# Fitting a nanobody to an archaeal SCP2 domain

How does one binder hold both an oily surface and the charges beside it? The target, an SCP2 domain-containing protein from a Candidatus Lokiarchaeota archaeon (possibly just one domain of it), offers helical leucines and aromatic rings next to lysine and arginines. The former favor burial, while the latter need water or polar partners. Every structure and binding effect here is calculated, with none measured.

Target sequence: MSEIENAFEIIRKGFNKELASKLRRKLIIEYFIQGEKGGIWSITIYNGKLQIIKEKAGDPDIRLRFSSGNCLLRYYRKEFSELEGFNSGCLFLSGSLTLLFHYYRIIGFKS

Starting nanobody: QVQLAETGGGLVQPGGARTLSCAASESISNFPILGWYRQAPGKPRELVAEILDNDILVYGDSLKGRFTISRDNAANTVNLQMNNLAPEDTALYYCNAIRLILLRGPQYWGQGTQVTVSS

Backbone model:
Amino acid sequence: MSEIENAFEIIRKGFNKELASKLRRKLIIEYFIQGEKGGIWSITIYNGKLQIIKEKAGDPDIRLRFSSGNCLLRYYRKEFSELEGFNSGCLFLSGSLTLLFHYYRIIGFKS
Amino acid sequence: QVQLAETGGGLVQPGGARTLSCAASESISNFPILGWYRQAPGKPRELVAEILDNDILVYGDSLKGRFTISRDNAANTVNLQMNNLAPEDTALYYCNAIRLILLRGPQYWGQGTQVTVSS
Repeated sequence: MSEIENAFEIIRKGFNKELASKLRRKLIIEYFIQGEKGGIWSITIYNGKLQIIKEKAGDPDIRLRFSSGNCLLRYYRKEFSELEGFNSGCLFLSGSLTLLFHYYRIIGFKS
Repeated sequence: QVQLAETGGGLVQPGGARTLSCAASESISNFPILGWYRQAPGKPRELVAEILDNDILVYGDSLKGRFTISRDNAANTVNLQMNNLAPEDTALYYCNAIRLILLRGPQYWGQGTQVTVSS
């Protein structure tokens, strides 16, 4: 599996269906991964279900850009902080920080 | 530091209603995530409701439709309206606030207010 696929598998494994079902709206996270095997992925969370597709999925609440698949994978392996990722140029984000924090609780990435 | 104080608990008959209120020692606008949790004896603390920035709502599944969370910026409170109460709603209800600094956020908890539903 590619580094990008491995990163999304971490997200799938952390997904908390019970917590996700409590959110009373659709949540859309857009991932832009730079580099040769990169592109755009969308994660949609709705009705306690997580869907990951390699395309845009509407108007995202949060946009995350990673400079490479390696950067994406290391971030979700918790090998560097958000601040370190910003400073290195590896990670950029825009959108609602509150929704991003809640998304991170849903995928077991932050408590 | 930040202090949260719950009020509105007490004894209520089945089918009754109750509004819980949580006052904060600073502006509630400083907390992008505000919520109510509850804990019955011998059970884990569970989420009842949260209100996020832009009034995005999160509710516990078993409580859908009976409980409503809201902000009152003028009173500087976050409120939980509970309707059609049943004995299984008996619990200590806690106010929770999260301050976010770059995707990290200390949590603050109140002391809790007891709601007891009896026949």

Numbering runs sequentially along each chain, not by an antibody scheme. Mutations are always in the binder, and each mutant is built from and compared with the reference, the best design so far.

## Y59W and I98E

What follows from a larger ring in CDR2 and an acid in CDR3?

Prediction: The pair is predicted to diminish binding. In the reference, Y59 makes a backbone hydrogen bond with target K22 and rests against target R24, while I98 touches target F101. The mutant cannot be placed reliably. Glutamate is a poor chemical match for phenylalanine, but either mutation could be responsible.

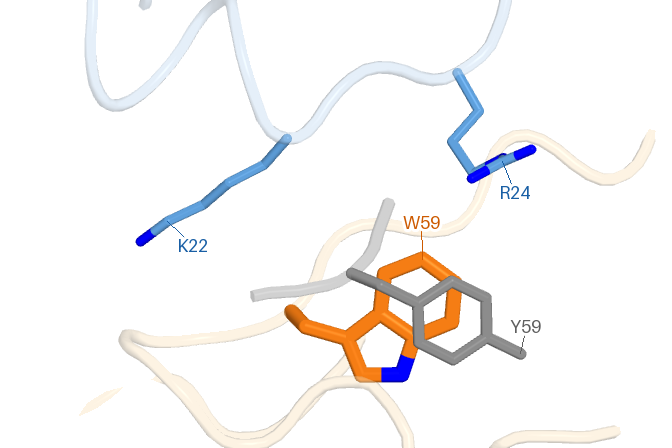
Y59W beside target K22 and R24, with the old side chain gray, the new one orange and target residues blue, as in all close-ups. Dashes in these pictures mark polar contacts in a single prediction; the text goes by what most predictions agree on, which may be fewer bonds.

## Y59F

Does it matter if this tyrosine loses only its hydroxyl?

Prediction: Y59F scores below the reference, and its pose is uncertain. Phenylalanine could in principle keep both the backbone bond to target K22 and the contact with R24. The hydroxyl therefore seems to matter, although the contacts do not show why.

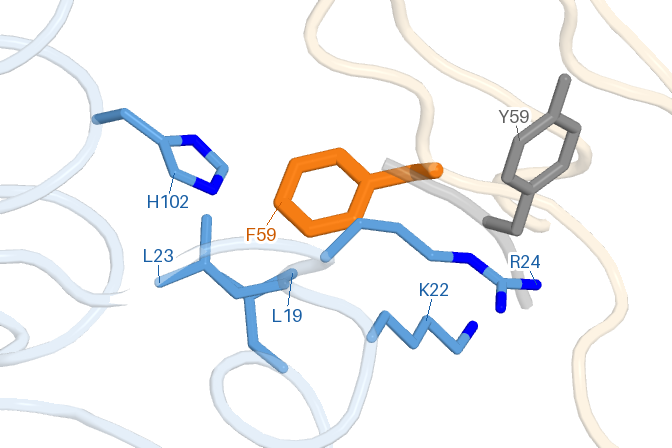
Y59F with target K22, L23, R24 and H102.

## L52H and V58D

How does CDR2 respond when two aliphatic residues turn polar?

Prediction: The calculation disfavors the mutant and finds no dependable pose. L52 originally meets target T98 and H102, and V58 nestles among target K22, L23 and H102. Aspartate might pay heavily for shedding water there, even near a lysine, but the pair does not separate the two effects.

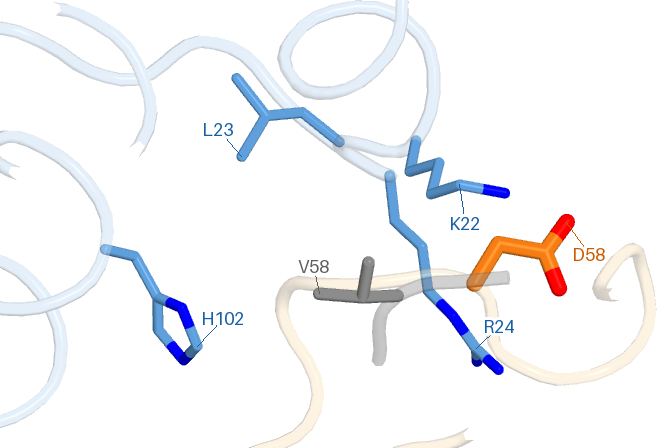
V58D among target K22, L23, R24 and H102.

## L102R and L103F

What if neighboring CDR3 leucines become arginine and phenylalanine?

Prediction: The result is a predicted loss, with no trustworthy arrangement of the complex. L102 only grazes target F86, whereas L103 is surrounded by target E82, L97, L100, F101 and Y104. A rigid ring may fit that hollow badly, or the new charge may be at fault.

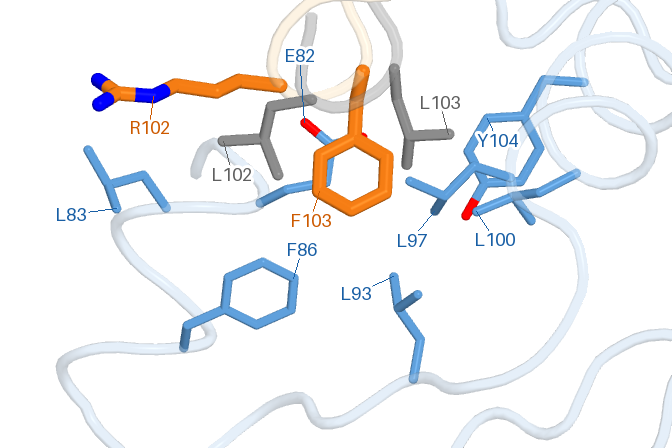
L102R and L103F near target E82, F86, L97, L100 and Y104.

## E50Y and L103A

Now take a ring at CDR2 position 50 and a methyl group at 103: what happens?

Prediction: Together they are predicted to destabilize the complex, and the binding geometry is unresolved. Tyrosine cannot reproduce the salt bridge from E50 to target R105, and alanine offers little of leucine's surface to target L97, L100 and F101. Either sacrifice could account for the result.

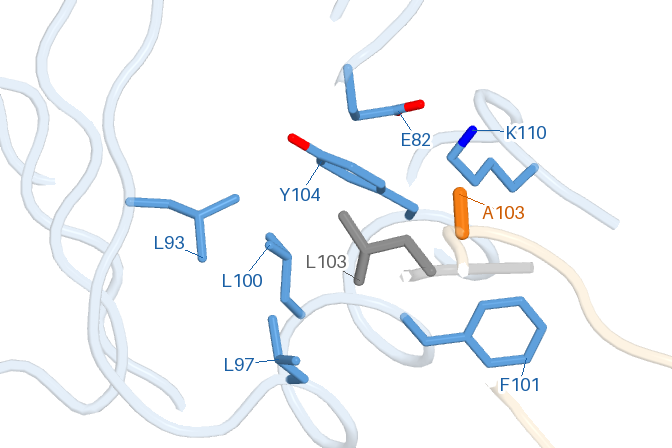
L103A, laid onto the reference pose, with target L97, L100, F101 and Y104.

## L102H

What does histidine alone do at position 102 of CDR3?

Prediction: L102H is predicted to diminish binding, and no convincing pose emerges. The leucine's faint contact with target F86 hardly explains this. Perhaps it helps shape the loop that presents its neighbors.

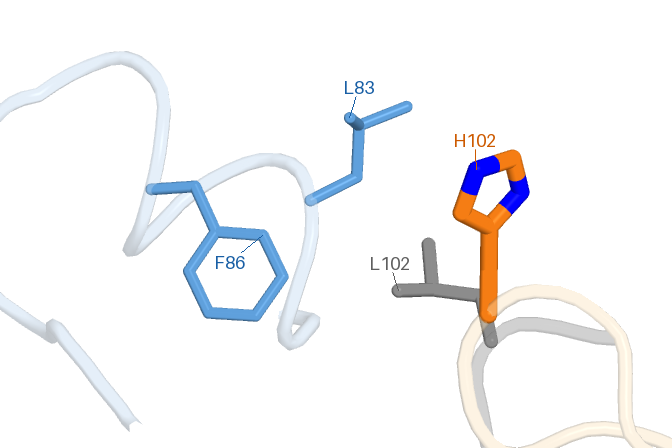
L102H near target L83 and F86.

## P32L and I98S

Consider a longer side chain in CDR1 with a shorter one in CDR3: which way does the balance tip?

Prediction: This mutant scores below the reference and lacks a reliable placement. P32 lies against target T98, where leucine may be too bulky. Serine also removes much of the hydrocarbon that I98 presents to target F101, so the cause is ambiguous.

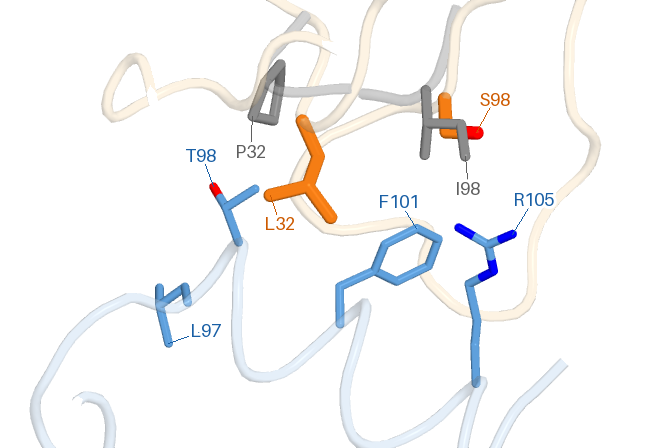
P32L and I98S with target L97, T98, F101 and R105.

## P32A

And if the same proline becomes alanine, with nothing else changed?

Prediction: P32A is predicted to boost binding and becomes the reference. Alanine keeps the contact with target T98, so no new partner explains the gain. Removing the proline ring may let CDR1 settle more comfortably while keeping the side chain small.

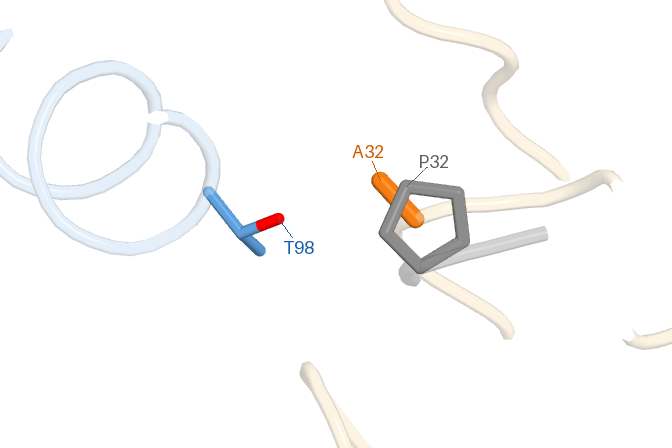
P32A beside target T98.

## E50Y and I98M

How does tyrosine at 50 fare alongside methionine at 98?

Prediction: The calculation strongly disfavors the pair, leaving its pose in doubt. The salt bridge to target R105 is again impossible, and a flexible chain replaces the branched one against target F101. Both E50Y mutants lose ground, which suggests the acid matters, though neither tests it alone.

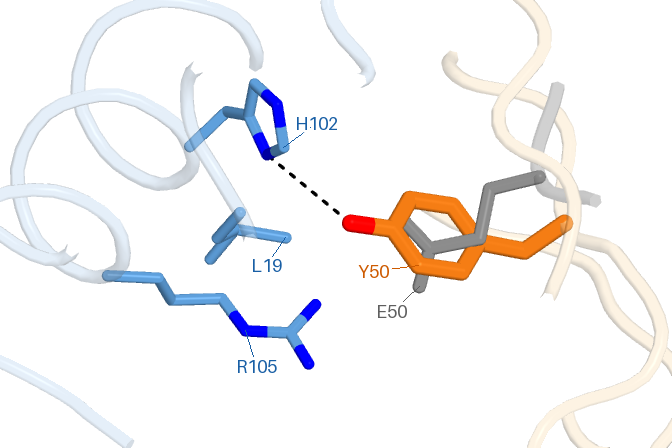
E50Y with target L19, H102 and R105.

## A32K and L102V

What comes of lysine in CDR1 and valine in CDR3?

Prediction: A large predicted loss follows, without a credible pose. Lysine brings length and charge to the spot where A32 meets target T98. Valine shortens a residue that only brushes target E82 and F86, but L102H shows that this position can matter, so neither mutation is cleared.

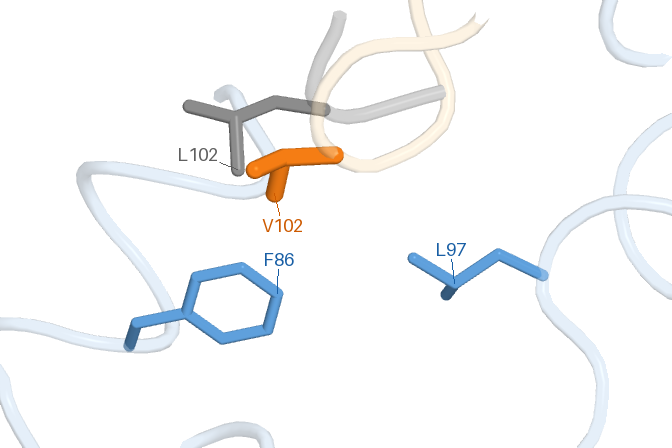
L102V near target F86 and L97.

## A32L and D53Q

Suppose position 32 takes leucine while a CDR2 acid becomes an amide: what then?

Prediction: The mutant scores far below the reference and cannot be positioned with confidence. Both A32 and D53 touch target T98, and D53 also hydrogen-bonds to it. Lengthening both side chains may crowd the threonine or misalign that bond.

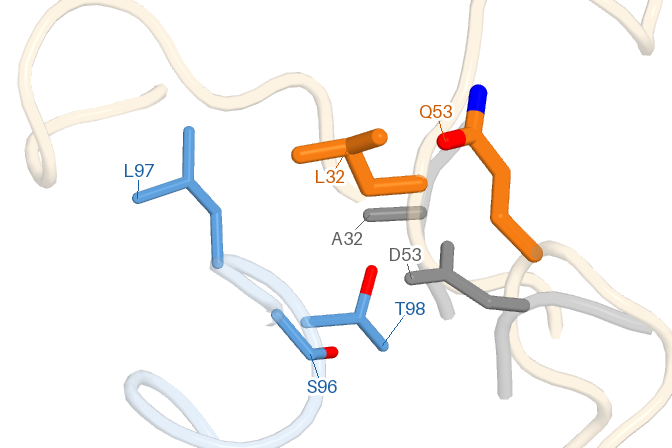
A32L and D53Q around target S96, L97 and T98.

## N54D and I56T

What is the effect of adding an acid and a hydroxyl to CDR2?

Prediction: The pair gives a large predicted gain and is carried forward. N54 has no consistent partner, but D54 forms a salt bridge with target R25. Position 56 stays against R25 while giving up its contact with target L99, and binder L57 gains side contact with target R24. Charge pairing is an attractive explanation, with the smaller threonine perhaps making room for it, but neither mutation is tested alone.

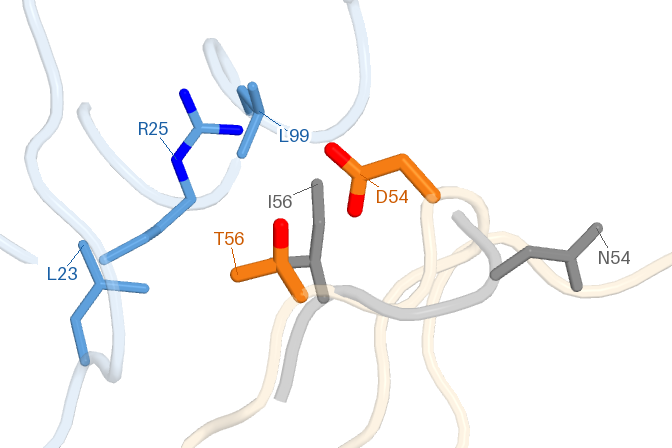
N54D and I56T with target L23, R25 and L99.

## T56D and Y59S

What about another CDR2 acid, together with serine at 59?

Prediction: These mutations are predicted to destabilize the complex greatly. D56 loses threonine's contact with target R25, and S59 merely skims target K22, L23, R24 and H102, without tyrosine's backbone bond. Although L52 picks up target H102, the D54 salt bridge and the backbone bond from L57 to target R24 both disappear. An acid near arginine evidently does not guarantee a pairing.

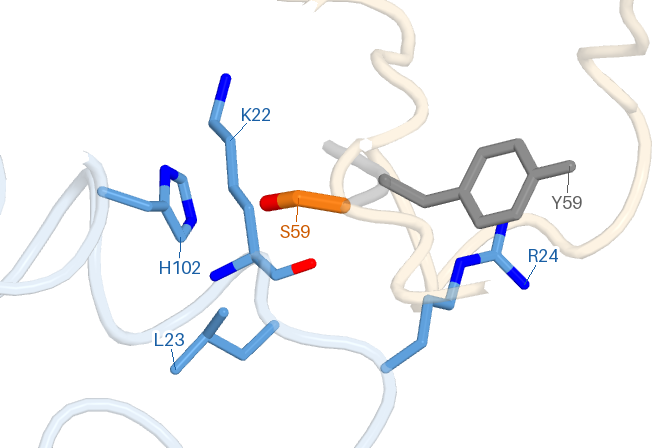
Y59S with target K22, L23, R24 and H102, the old binder laid onto the new pose.

## F31L and T56I

How does restoring isoleucine at 56 work out with leucine at CDR1 position 31?

Prediction: The calculation strongly disfavors this combination. Neither residue at 31 steadily contacts the target. I56 touches target R25 and regains L99, and L52 reaches target H102. However, D53 loses its hydrogen bond and contact with target T98, and D54 loses its bridge to R25. Extra packing seems a poor trade for those polar links, though F31L could also act through CDR1's shape.

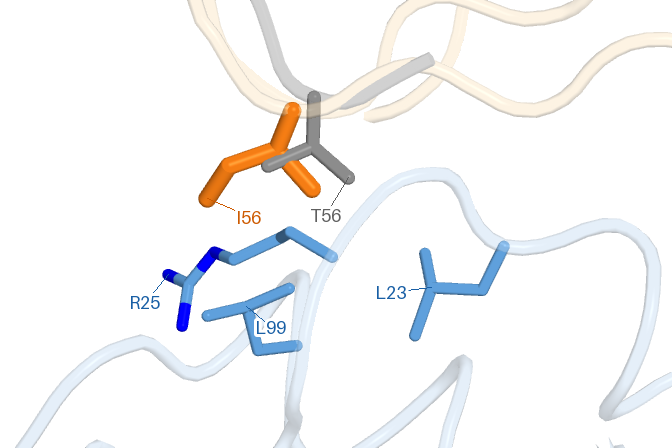
T56I with target L23, R25 and L99.

## L52H and R104K

Where does histidine at 52 lead when paired with an exchange of basic residues in CDR3?

Prediction: The mutant scores above the reference and replaces it. L52 touches only target T98 at this stage, whereas H52 spans T98 and H102, perhaps because a flat polar ring suits those neighbors. K104 just reaches target S111, where R104 has no lasting contact. Credit cannot be divided, but the earlier loss with L52H now looks more likely to reflect V58D or the different background.

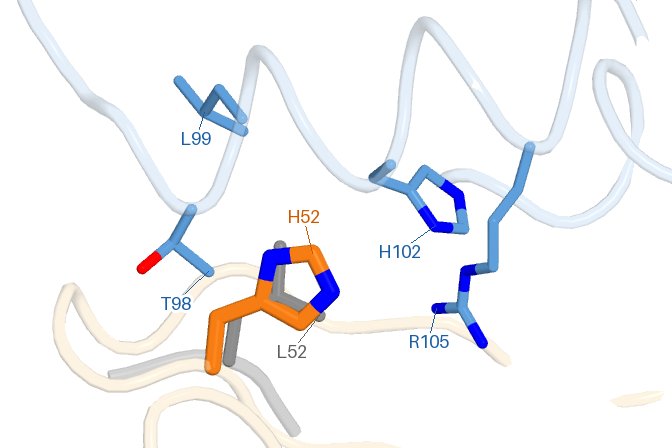
L52H with target T98, L99, H102 and R105.

## V58I and K104S

What results from a slightly larger residue at 58 and a small neutral one at 104?

Prediction: The pair is predicted to diminish binding sharply. I58 adds target H102 to valine's contacts with K22 and L23, while S104 loses the light touch on target S111. Binder L103 gains target L97 and K110, but other contacts vanish: T56 with target L99 (present again in this reference), I98 with target F101, and binder L100 with target L97. The interface seems to shift, and either mutation could drive that.

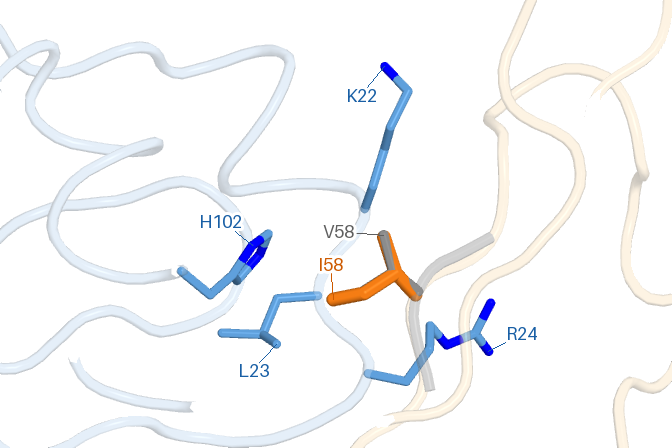
V58I among target K22, L23, R24 and H102.

## L57F and G105K

How do phenylalanine in CDR2 and lysine in CDR3 compare with the leucine and glycine they replace?

Prediction: They score far below the reference, with no well-defined pose. L57 both leans on target R24 and bonds to its backbone, an alignment that a ring might disturb. G105 lies at the fringe of target F101, and lysine there adds bulk while restricting the backbone. Either could be costly.

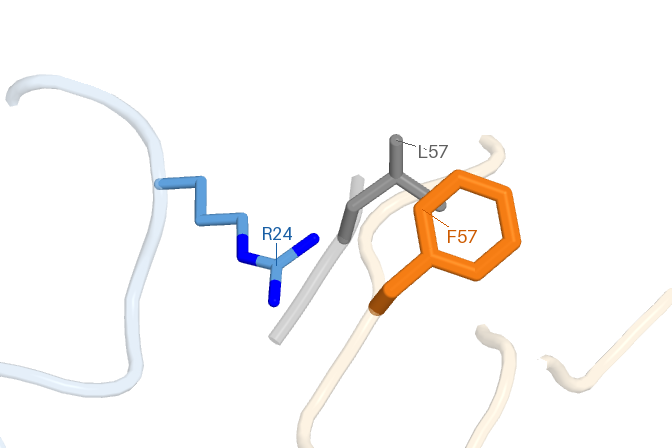
L57F beside target R24.

## What this target wants from a binder

The best design carries P32A, L52H, N54D, I56T and R104K. It scores far above the starting nanobody, and its interface is predicted with confidence.

Final nanobody: QVQLAETGGGLVQPGGARTLSCAASESISNFAILGWYRQAPGKPRELVAEIHDDDTLVYGDSLKGRFTISRDNAANTVNLQMNNLAPEDTALYYCNAIRLILLKGPQYWGQGTQVTVSS

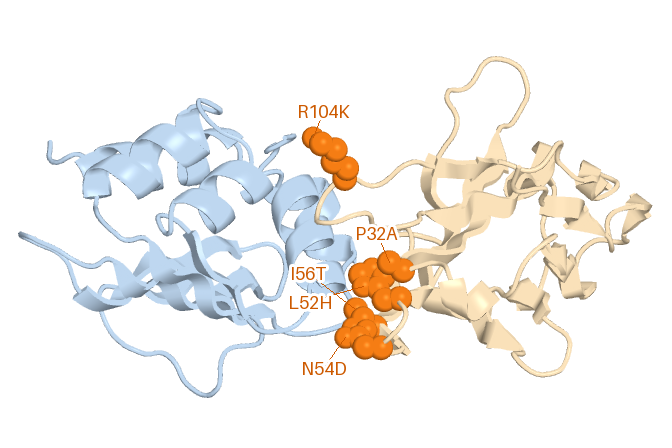
The final complex, with the target pale blue, the binder pale orange and side chains that differ from the start as orange spheres.

Along the target's basic stretch, the predictions favor backbone pairing supported by well-placed acids. Binder L57 and Y59 bond to the backbones of target R24 and K22, with compact V58 and T56 alongside and tyrosine preferred to phenylalanine at 59. D54 pairs with target R25, framework D61 with K22, and E50 with R105 on the helix. Like charges remain close in places: D61 near target E18, and K64 near target R24.

Around target T98, they favor a small residue at 32, a hydrogen-bonding aspartate at 53 and, in this background, histidine at 52. The oily patch of target L97, L100 and F101 is best served by the branched aliphatic side chains of binder I33, I98, L100 and L103, with L102 kept despite its slight contact.

The predictions caution against bulk at 32, removing the acid at 50, placing acids at 56, 58 or 98, and adding packing at the expense of existing polar links. These warnings rest on paired mutations, so they are less certain than the preferences for A32, Y59 and L102, each tested by a single change.